The target was a c-type cytochrome from Sulfuricurvum sp.

Target sequence: MTKYLLSFMVSVPLVYGASAGMKIYGQTCVECHGADGKEVSIAGKAIAGSSGALAKLTGYKNGTYGGDQKAVMEGNVATLSDADMKAVSEFVDTLK

Starting minibinder sequence: SREQREEMRRLVRAYKRARRRLGGRDEAALERYYRQSIRIFRGAFGVSEEEAKRAFERELAAQ

Backbone model:
Amino acid sequence: MTKYLLSFMVSVPLVYGASAGMKIYGQTCVECHGADGKEVSIAGKAIAGSSGALAKLTGYKNGTYGGDQKAVMEGNVATLSDADMKAVSEFVDTLK
Amino acid sequence: SREQREEMRRLVRAYKRARRRLGGRDEAALERYYRQSIRIFRGAFGVSEEEAKRAFERELAAQ
Repeated sequence: MTKYLLSFMVSVPLVYGASAGMKIYGQTCVECHGADGKEVSIAGKAIAGSSGALAKLTGYKNGTYGGDQKAVMEGNVATLSDADMKAVSEFVDTLK
Repeated sequence: SREQREEMRRLVRAYKRARRRLGGRDEAALERYYRQSIRIFRGAFGVSEEEAKRAFERELAAQ
């Protein structure tokens, strides 16, 4: 009887890392990037459909990554903890 | 709460930009955008879908 494997997976609560990532995204990212990550009029390019958001955010914070919007993104990332960056990057990587 | 109102203001401002881009051109995409906005708010604050929709509508009317 493998019932507890199904039970654990089915009963996994709705309050998970996605909620932390969504909170940070709503606080810091959504106005420029849009709820779907496809806003380009402020951000210059869509972030939806990309991968590796954590590496990009880390590079922004360290000053080792960036394009036309480097300074803006460095400022926005500067106050995020490593845990915050992980949480929001996981959410961003779900955007198509 | 104050934090929720501030986030809803940001979500609604972003929605209005998306509506300029998508409204009249791709209403299904605008509906998906709206649903994502609600999902983000609910993920952030753990409120019901109805609570999030009411807050969104109230803020949209206020802007």

All structures and outcomes described here were computed rather than measured.

## Mutant 1: R17I/A44F

In the starting binder, the first baseline, Arg17 on helix 1 hydrogen-bonded to the target's Glu31 backbone and lay against its Glu39 and Ile42. Ala44 on helix 2 touched target Lys23. Incorporating R17I/A44F was predicted to reduce affinity. No reliable complex emerged. Isoleucine could not supply arginine's hydrogen bond, and phenylalanine may have been too bulky, but their effects were not separated.

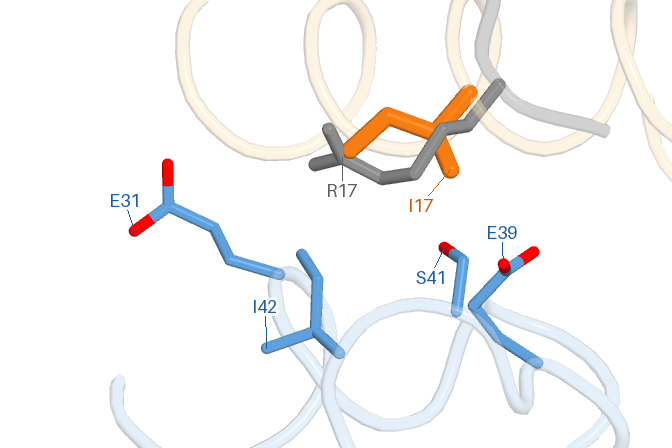
R17I beside target Glu31, Glu39 and Ile42, with the old side chain gray, the new one orange and target residues blue. The close-ups each come from a single predicted structure, whose polar contacts are dashed; the description keeps to bonds found in a majority of the models.

## Mutant 2: L11R

Binder Leu11, on helix 1, rested against target Val30. With L11R, the binder was predicted to hold the target far more loosely. Its placement became uncertain, probably because a charged group had entered a hydrophobic contact.

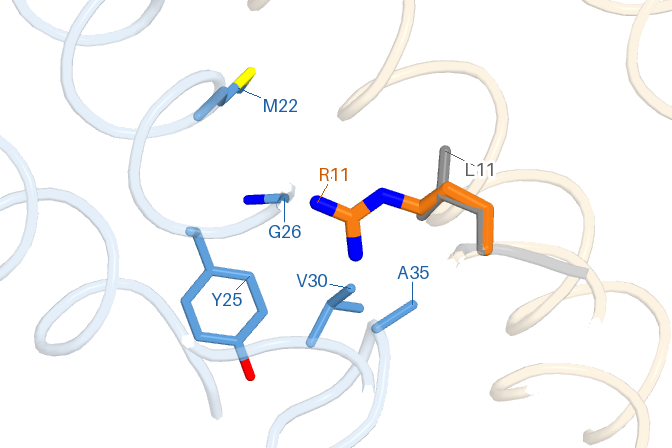
L11R superimposed on the baseline pose, near target Met22, Tyr25 and Val30.

## Mutant 3: Q36K/G43K

On binder helix 2, Gln36 contacted target Ala35, while Gly43 grazed target Ser19 and Met22. Against the baseline, Q36K/G43K lost heavily on predicted binding. No dependable arrangement was found. Lysine may not have fitted where glycine had been, although either replacement could have been responsible.

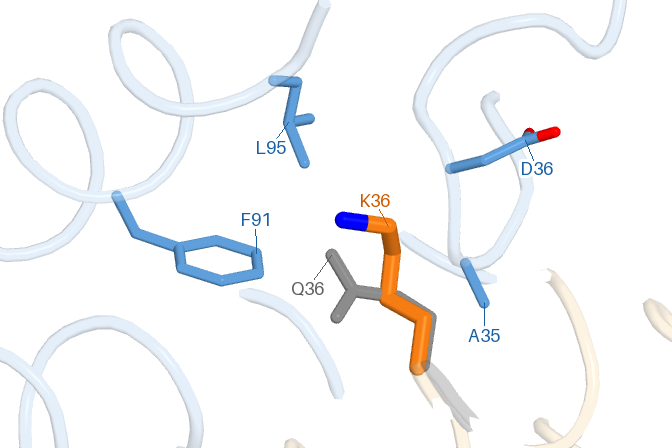
Q36K superimposed on the baseline pose, near target Ala35, Asp36 and Phe91.

## Mutant 4: Y33S

Binder Tyr33, on helix 2, covered the target loop from Gly34 to Asp36 and hydrogen-bonded to its Ala35 backbone. Incorporating Y33S left predicted affinity about the same, and the baseline stood. Serine scarcely reached the loop, while binder Arg21 settled against target Glu39. The ring apparently offered little net benefit despite its contacts.

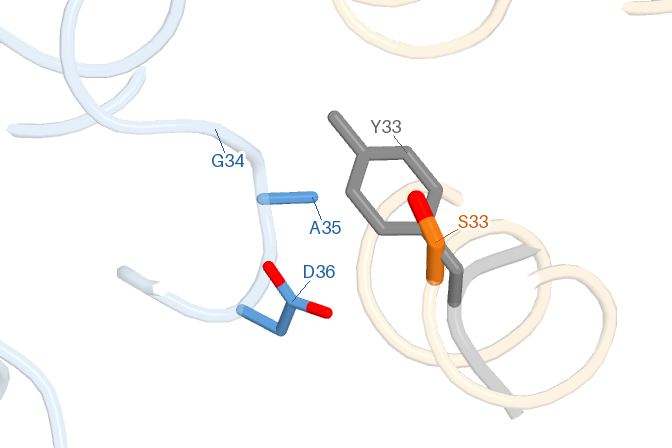
Y33S beside target Gly34, Ala35 and Asp36.

## Mutant 5: E7F/R32E

Binder Glu7, on helix 1, touched target Gly26, whereas Arg32 on helix 2 had no lasting target contact. With E7F/R32E, the binder was predicted to bind far more tightly, and it became the baseline.

Phe7 spread across target Lys23, Gly26 and Gln27, while Glu32 found no steady partner. Binder Gln36 gained a hydrogen bond to the target's Ala35 backbone, and Glu3 lost one to target Gln27. Glycine leaves an exposed patch on a helix that an aromatic ring can cover, which plausibly helped, although neither replacement was tested alone.

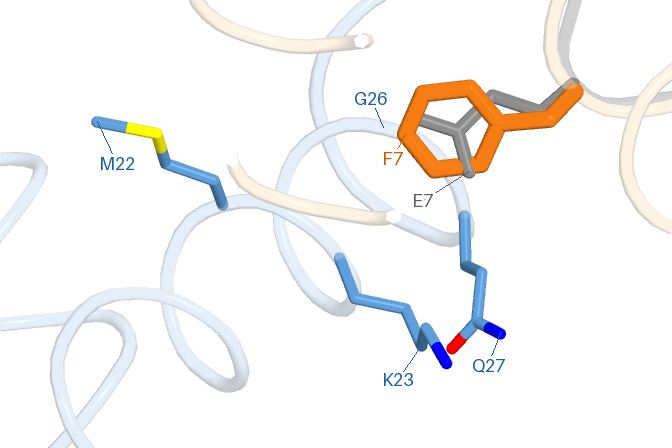
E7F beside target Lys23, Gly26 and Gln27.

## Mutant 6: Y33N/Q36S

Binder Tyr33 and Gln36 both hydrogen-bonded to the target's Ala35 backbone. Against the baseline, Y33N/Q36S won on predicted binding and was carried forward.

Ser36 preserved the backbone bond, and Asn33 hydrogen-bonded to target Asp36. Binder Arg21 and Arg39 also gained packing against target Glu39 and Met22, respectively. Together, the shorter polar side chains may have let the helix sit more comfortably against the loop.

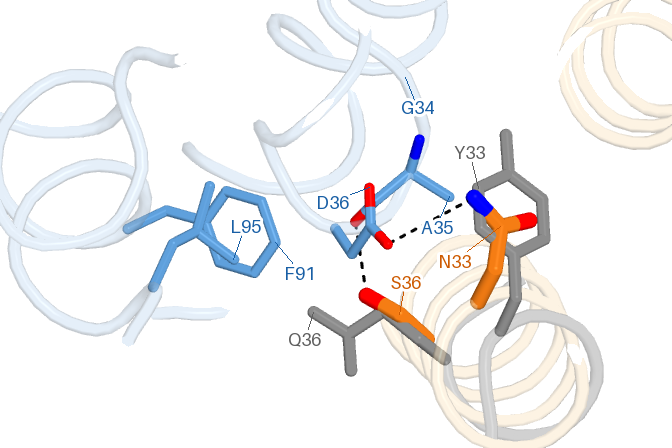
Y33N/Q36S beside target Gly34, Ala35 and Asp36.

## Mutant 7: E3D/A44D

Binder Glu3, on helix 1, formed a salt bridge with target Lys23, which binder Ala44 also touched. Incorporating E3D/A44D was predicted to reduce affinity sharply, and the complex could not be modelled reliably. A nearby lysine did not guarantee a welcome for aspartate: Asp3 may have been too short, or Asp44 too enclosed to carry a charge.

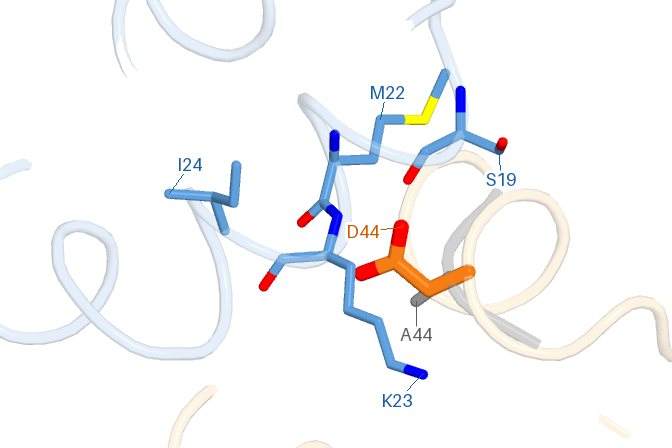
A44D superimposed on the baseline pose, near target Ser19, Met22 and Lys23.

## Mutant 8: A14N

Binder Ala14, on helix 1, sat against target Val30. With A14N, the binder was predicted to bind more loosely. Asparagine instead touched target Gly34 and hydrogen-bonded to the Ala35 backbone. Meanwhile, binder Arg21 lost its packing against target Glu39, and Asn33 its bond to target Asp36. Accommodating the larger, polar residue apparently cost more than the new bond returned.

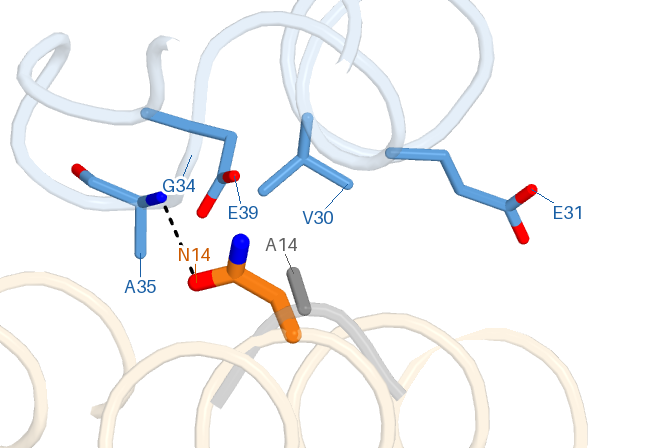
A14N beside target Val30, Gly34 and Ala35.

## Mutant 9: E32Q

Binder Glu32 only brushed target Lys38. Against the baseline, E32Q roughly tied on predicted binding and was not kept. Glutamine hydrogen-bonded to that lysine, but binder Asn33 lost its bond to target Asp36, suggesting an even exchange.

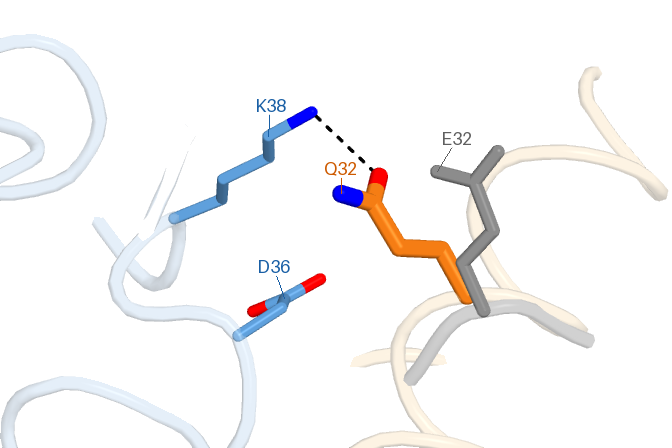
E32Q beside target Asp36 and Lys38.

## Mutant 10: R10W/N33Y

Binder Arg10, on helix 1, hydrogen-bonded to the target's Gly26 backbone and leaned on its Glu31, while binder Asn33 bonded to target Asp36. Incorporating R10W/N33Y greatly reduced predicted affinity and left the binding geometry unresolved. Either large ring could have disrupted a polar contact or crowded the interface.

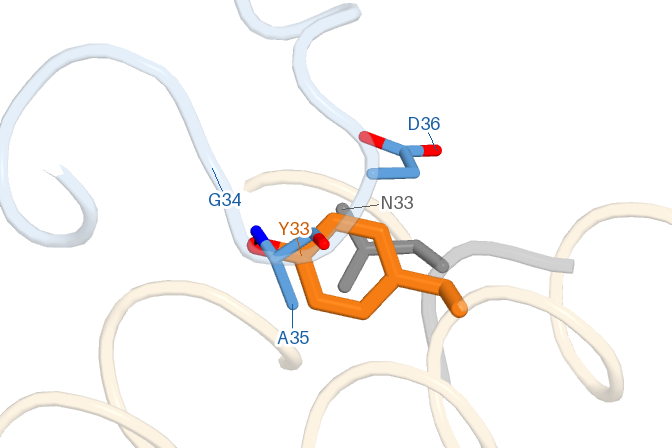
N33Y beside target Gly34, Ala35 and Asp36.

## Mutant 11: N33L/I40Q

Binder Ile40, on helix 2, nestled among target Met22, Tyr25, Ala35 and Phe91, and binder Asn33 engaged target Asp36. With N33L/I40Q, the binder was predicted to bind far more loosely, with no trustworthy placement. Both replacements seemed mismatched, presenting an amide to a hydrophobic patch and a hydrocarbon to a carboxylate.

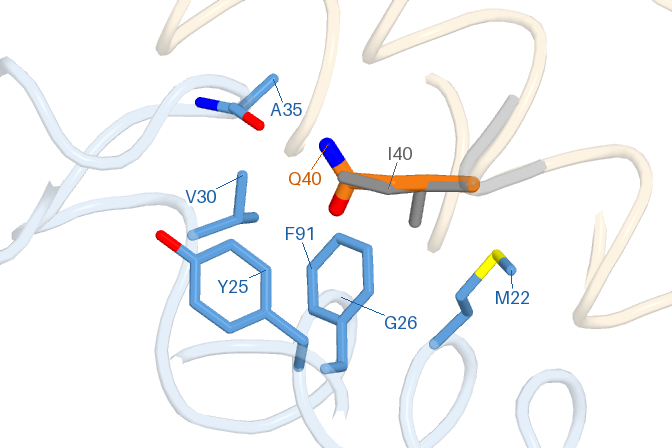
I40Q superimposed on the baseline pose, near target Met22, Tyr25, Ala35 and Phe91.

## Mutant 12: R9A

Binder Arg9, on helix 1, made no persistent contact with the target. Against the baseline, R9A won on predicted binding and was adopted.

Alanine made no steady contact either. Binder Glu32 now lay against target Asp36 despite their like charges, and binder Asn33 lost its hydrogen bond there. These contacts did not explain the gain, though alanine's preference for helices may have contributed.

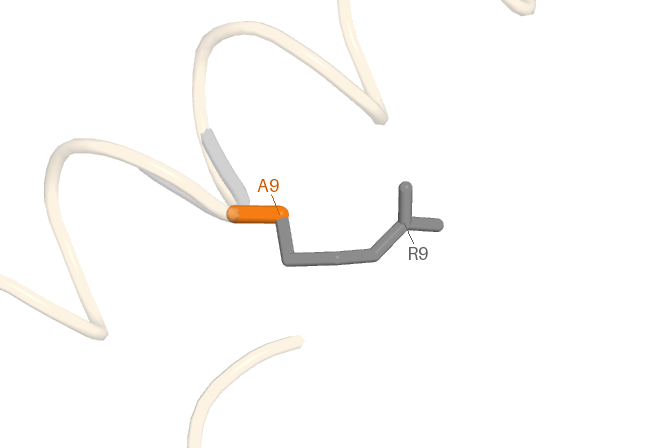
R9A, with no target residue close enough to be drawn.

## Mutant 13: E3Q/K53R

Binder Glu3 paired with target Lys23, while Lys53 on helix 3 had no stable target contact. Incorporating E3Q/K53R did not appreciably alter predicted affinity, so the baseline remained. Gln3 only skimmed target Lys23 and Gln27, and Arg53 stayed unengaged. Binder Ser36 and Phe45 lost their packing against target Asp36 and Lys23, respectively. The salt bridge appeared dispensable, as exposed ones often are.

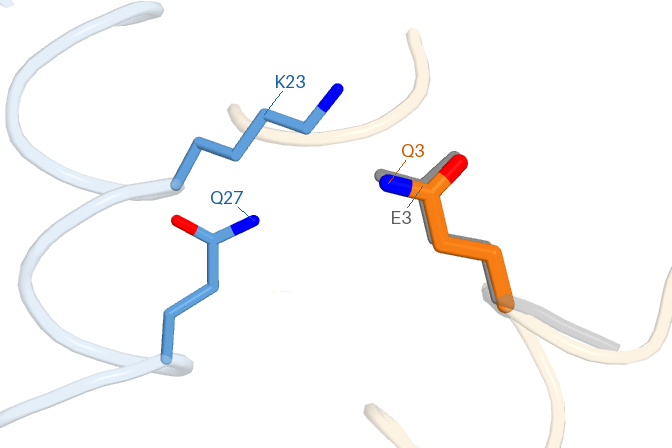
E3Q beside target Lys23 and Gln27.

## Mutant 14: R39S

Binder Arg39, on helix 2, lay against target Met22. With R39S, the binder was predicted to bind much like the baseline, which was retained. Serine hardly reached the methionine, and binder Ser36 and Phe45 again lost packing. These contacts were probably minor contributors.

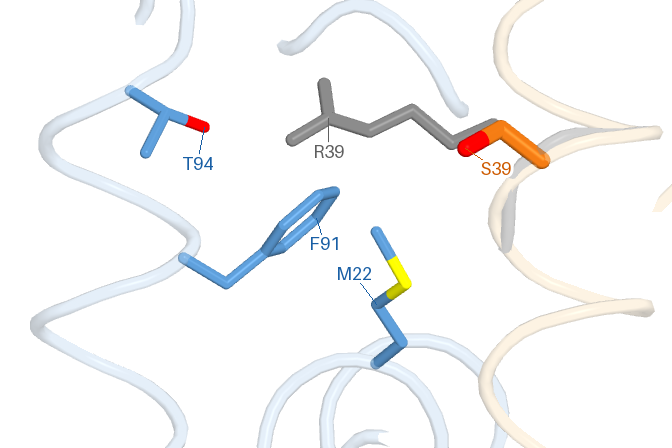
R39S beside target Met22, Phe91 and Thr94.

## Mutant 15: N33Y

Binder Asn33 still rested on target Asp36. Against the baseline, N33Y lost by a wide margin on predicted binding.

Tyrosine recovered its original loop contacts, including the bond to the target's Ala35 backbone, but binder Arg21 and Glu32 lost their packing against target Glu39 and Asp36, respectively. Since tyrosine and serine had been interchangeable in the starting design, the penalty probably depended on the intervening replacements, which may have favored a fit that the ring disturbed.

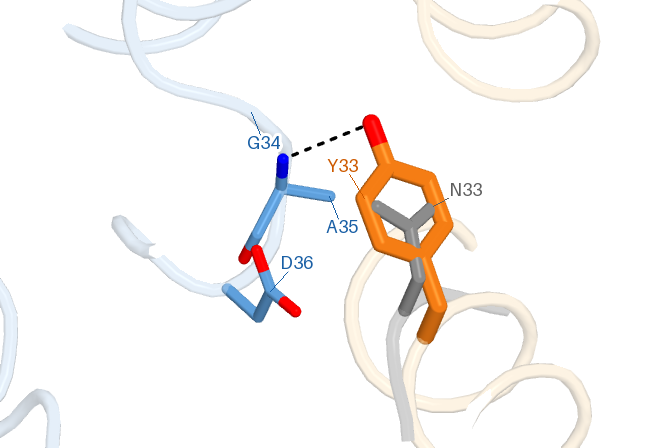
N33Y beside target Gly34, Ala35 and Asp36.

## Mutant 16: N33L/I40Q

This pair recurred on the baseline containing Ala9, where binder Asn33 touched target Asp36 and Ile40 met target Met22, Tyr25, Ala35 and Phe91. Incorporating N33L/I40Q again reduced predicted affinity severely, without a credible complex. Lost hydrophobic packing remained a plausible cause, but could not be separated from the effect of Leu33.

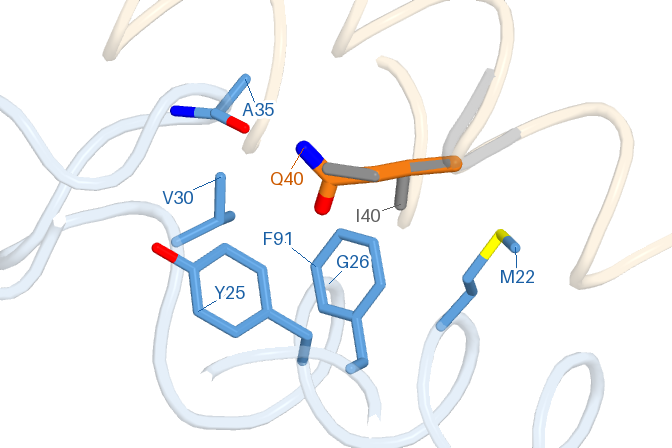
I40Q superimposed on the baseline pose, near target Met22, Tyr25, Ala35 and Phe91.

## Mutant 17: E27P

Binder Glu27, on helix 2, had no regular partner on the target. With E27P, the binder was predicted to bind about as tightly as before, and the replacement was not kept. Proline likewise stayed out of the interface. Although it often breaks helices, it was probably tolerated here because it lay near the start of one.

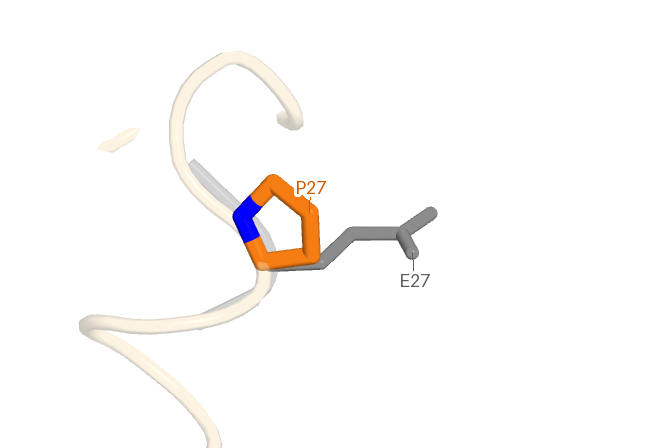
E27P, with no target residue near enough to be shown.

## Mutant 18: A29G/E32R

On binder helix 2, Ala29 grazed target Asp36, while Glu32 lay against that aspartate and formed a salt bridge with target Lys38. Against the baseline, A29G/E32R roughly tied on predicted binding and was set aside. Gly29 remained marginal, Arg32 sat near the like-charged target Lys38, and binder Arg39 gained contact with target Phe91. With an acid and a base both nearby, reversing the charge may have traded one repulsion for another.

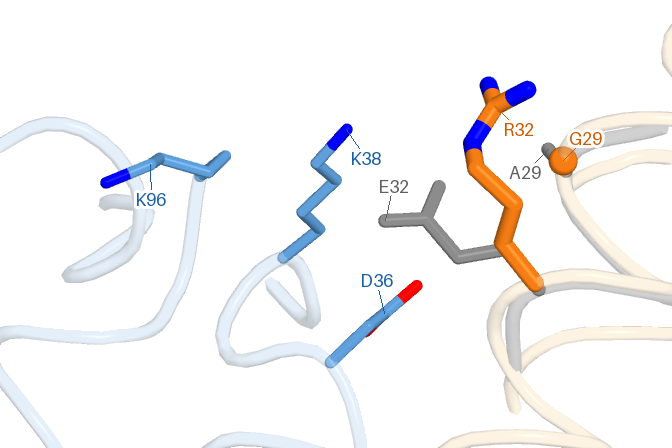
A29G/E32R beside target Asp36, Lys38 and Lys96.

## What the predictions favored

The best design was mutant 12, which carried E7F/R9A/R32E/Y33N/Q36S. Its interface was modelled with confidence, and its predicted binding was far better than that of the starting design.

Final sequence: SREQREFMARLVRAYKRARRRLGGRDEAALEENYRSSIRIFRGAFGVSEEEAKRAFERELAAQ

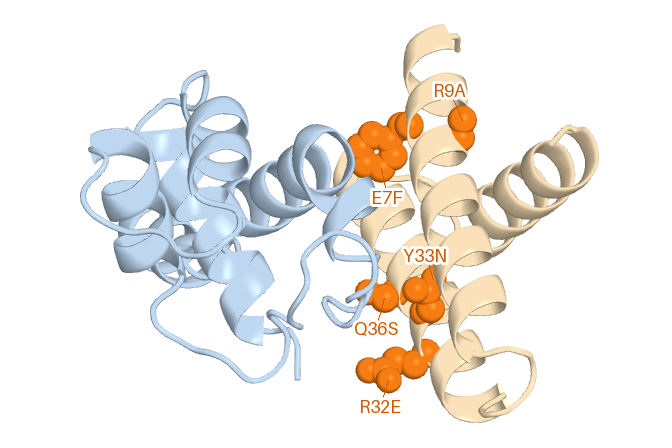
The final complex, with the target pale blue, the binder pale orange and side chains that differ from the start as orange spheres.

The predictions favored a nonpolar center on the binder: aromatic Phe7 over target Gly26, Leu11 and small Ala14 against target Val30, and Ile40 among target Met22, Tyr25, Ala35 and Phe91. The evidence for positions 7 and 40 came from paired replacements. Alongside this center, binder Arg10, Arg13, Arg17 and Arg21 met the acidic surface around target Glu31 and Glu39, though none was tested alone. The target loop at Ala35 and Asp36 was best matched by short polar residues at binder positions 33 and 36, and alanine was preferred to arginine at position 9, outside the interface.

The predictions argued against arginine at binder position 11, asparagine at 14 and, in the improved design, tyrosine at 33. Paired replacements also suggested keeping Gly43 and Ala44 small and uncharged. Binder positions 3, 27, 29, 32, 39 and 53 each accepted a replacement with little predicted effect, and appeared to offer the most freedom.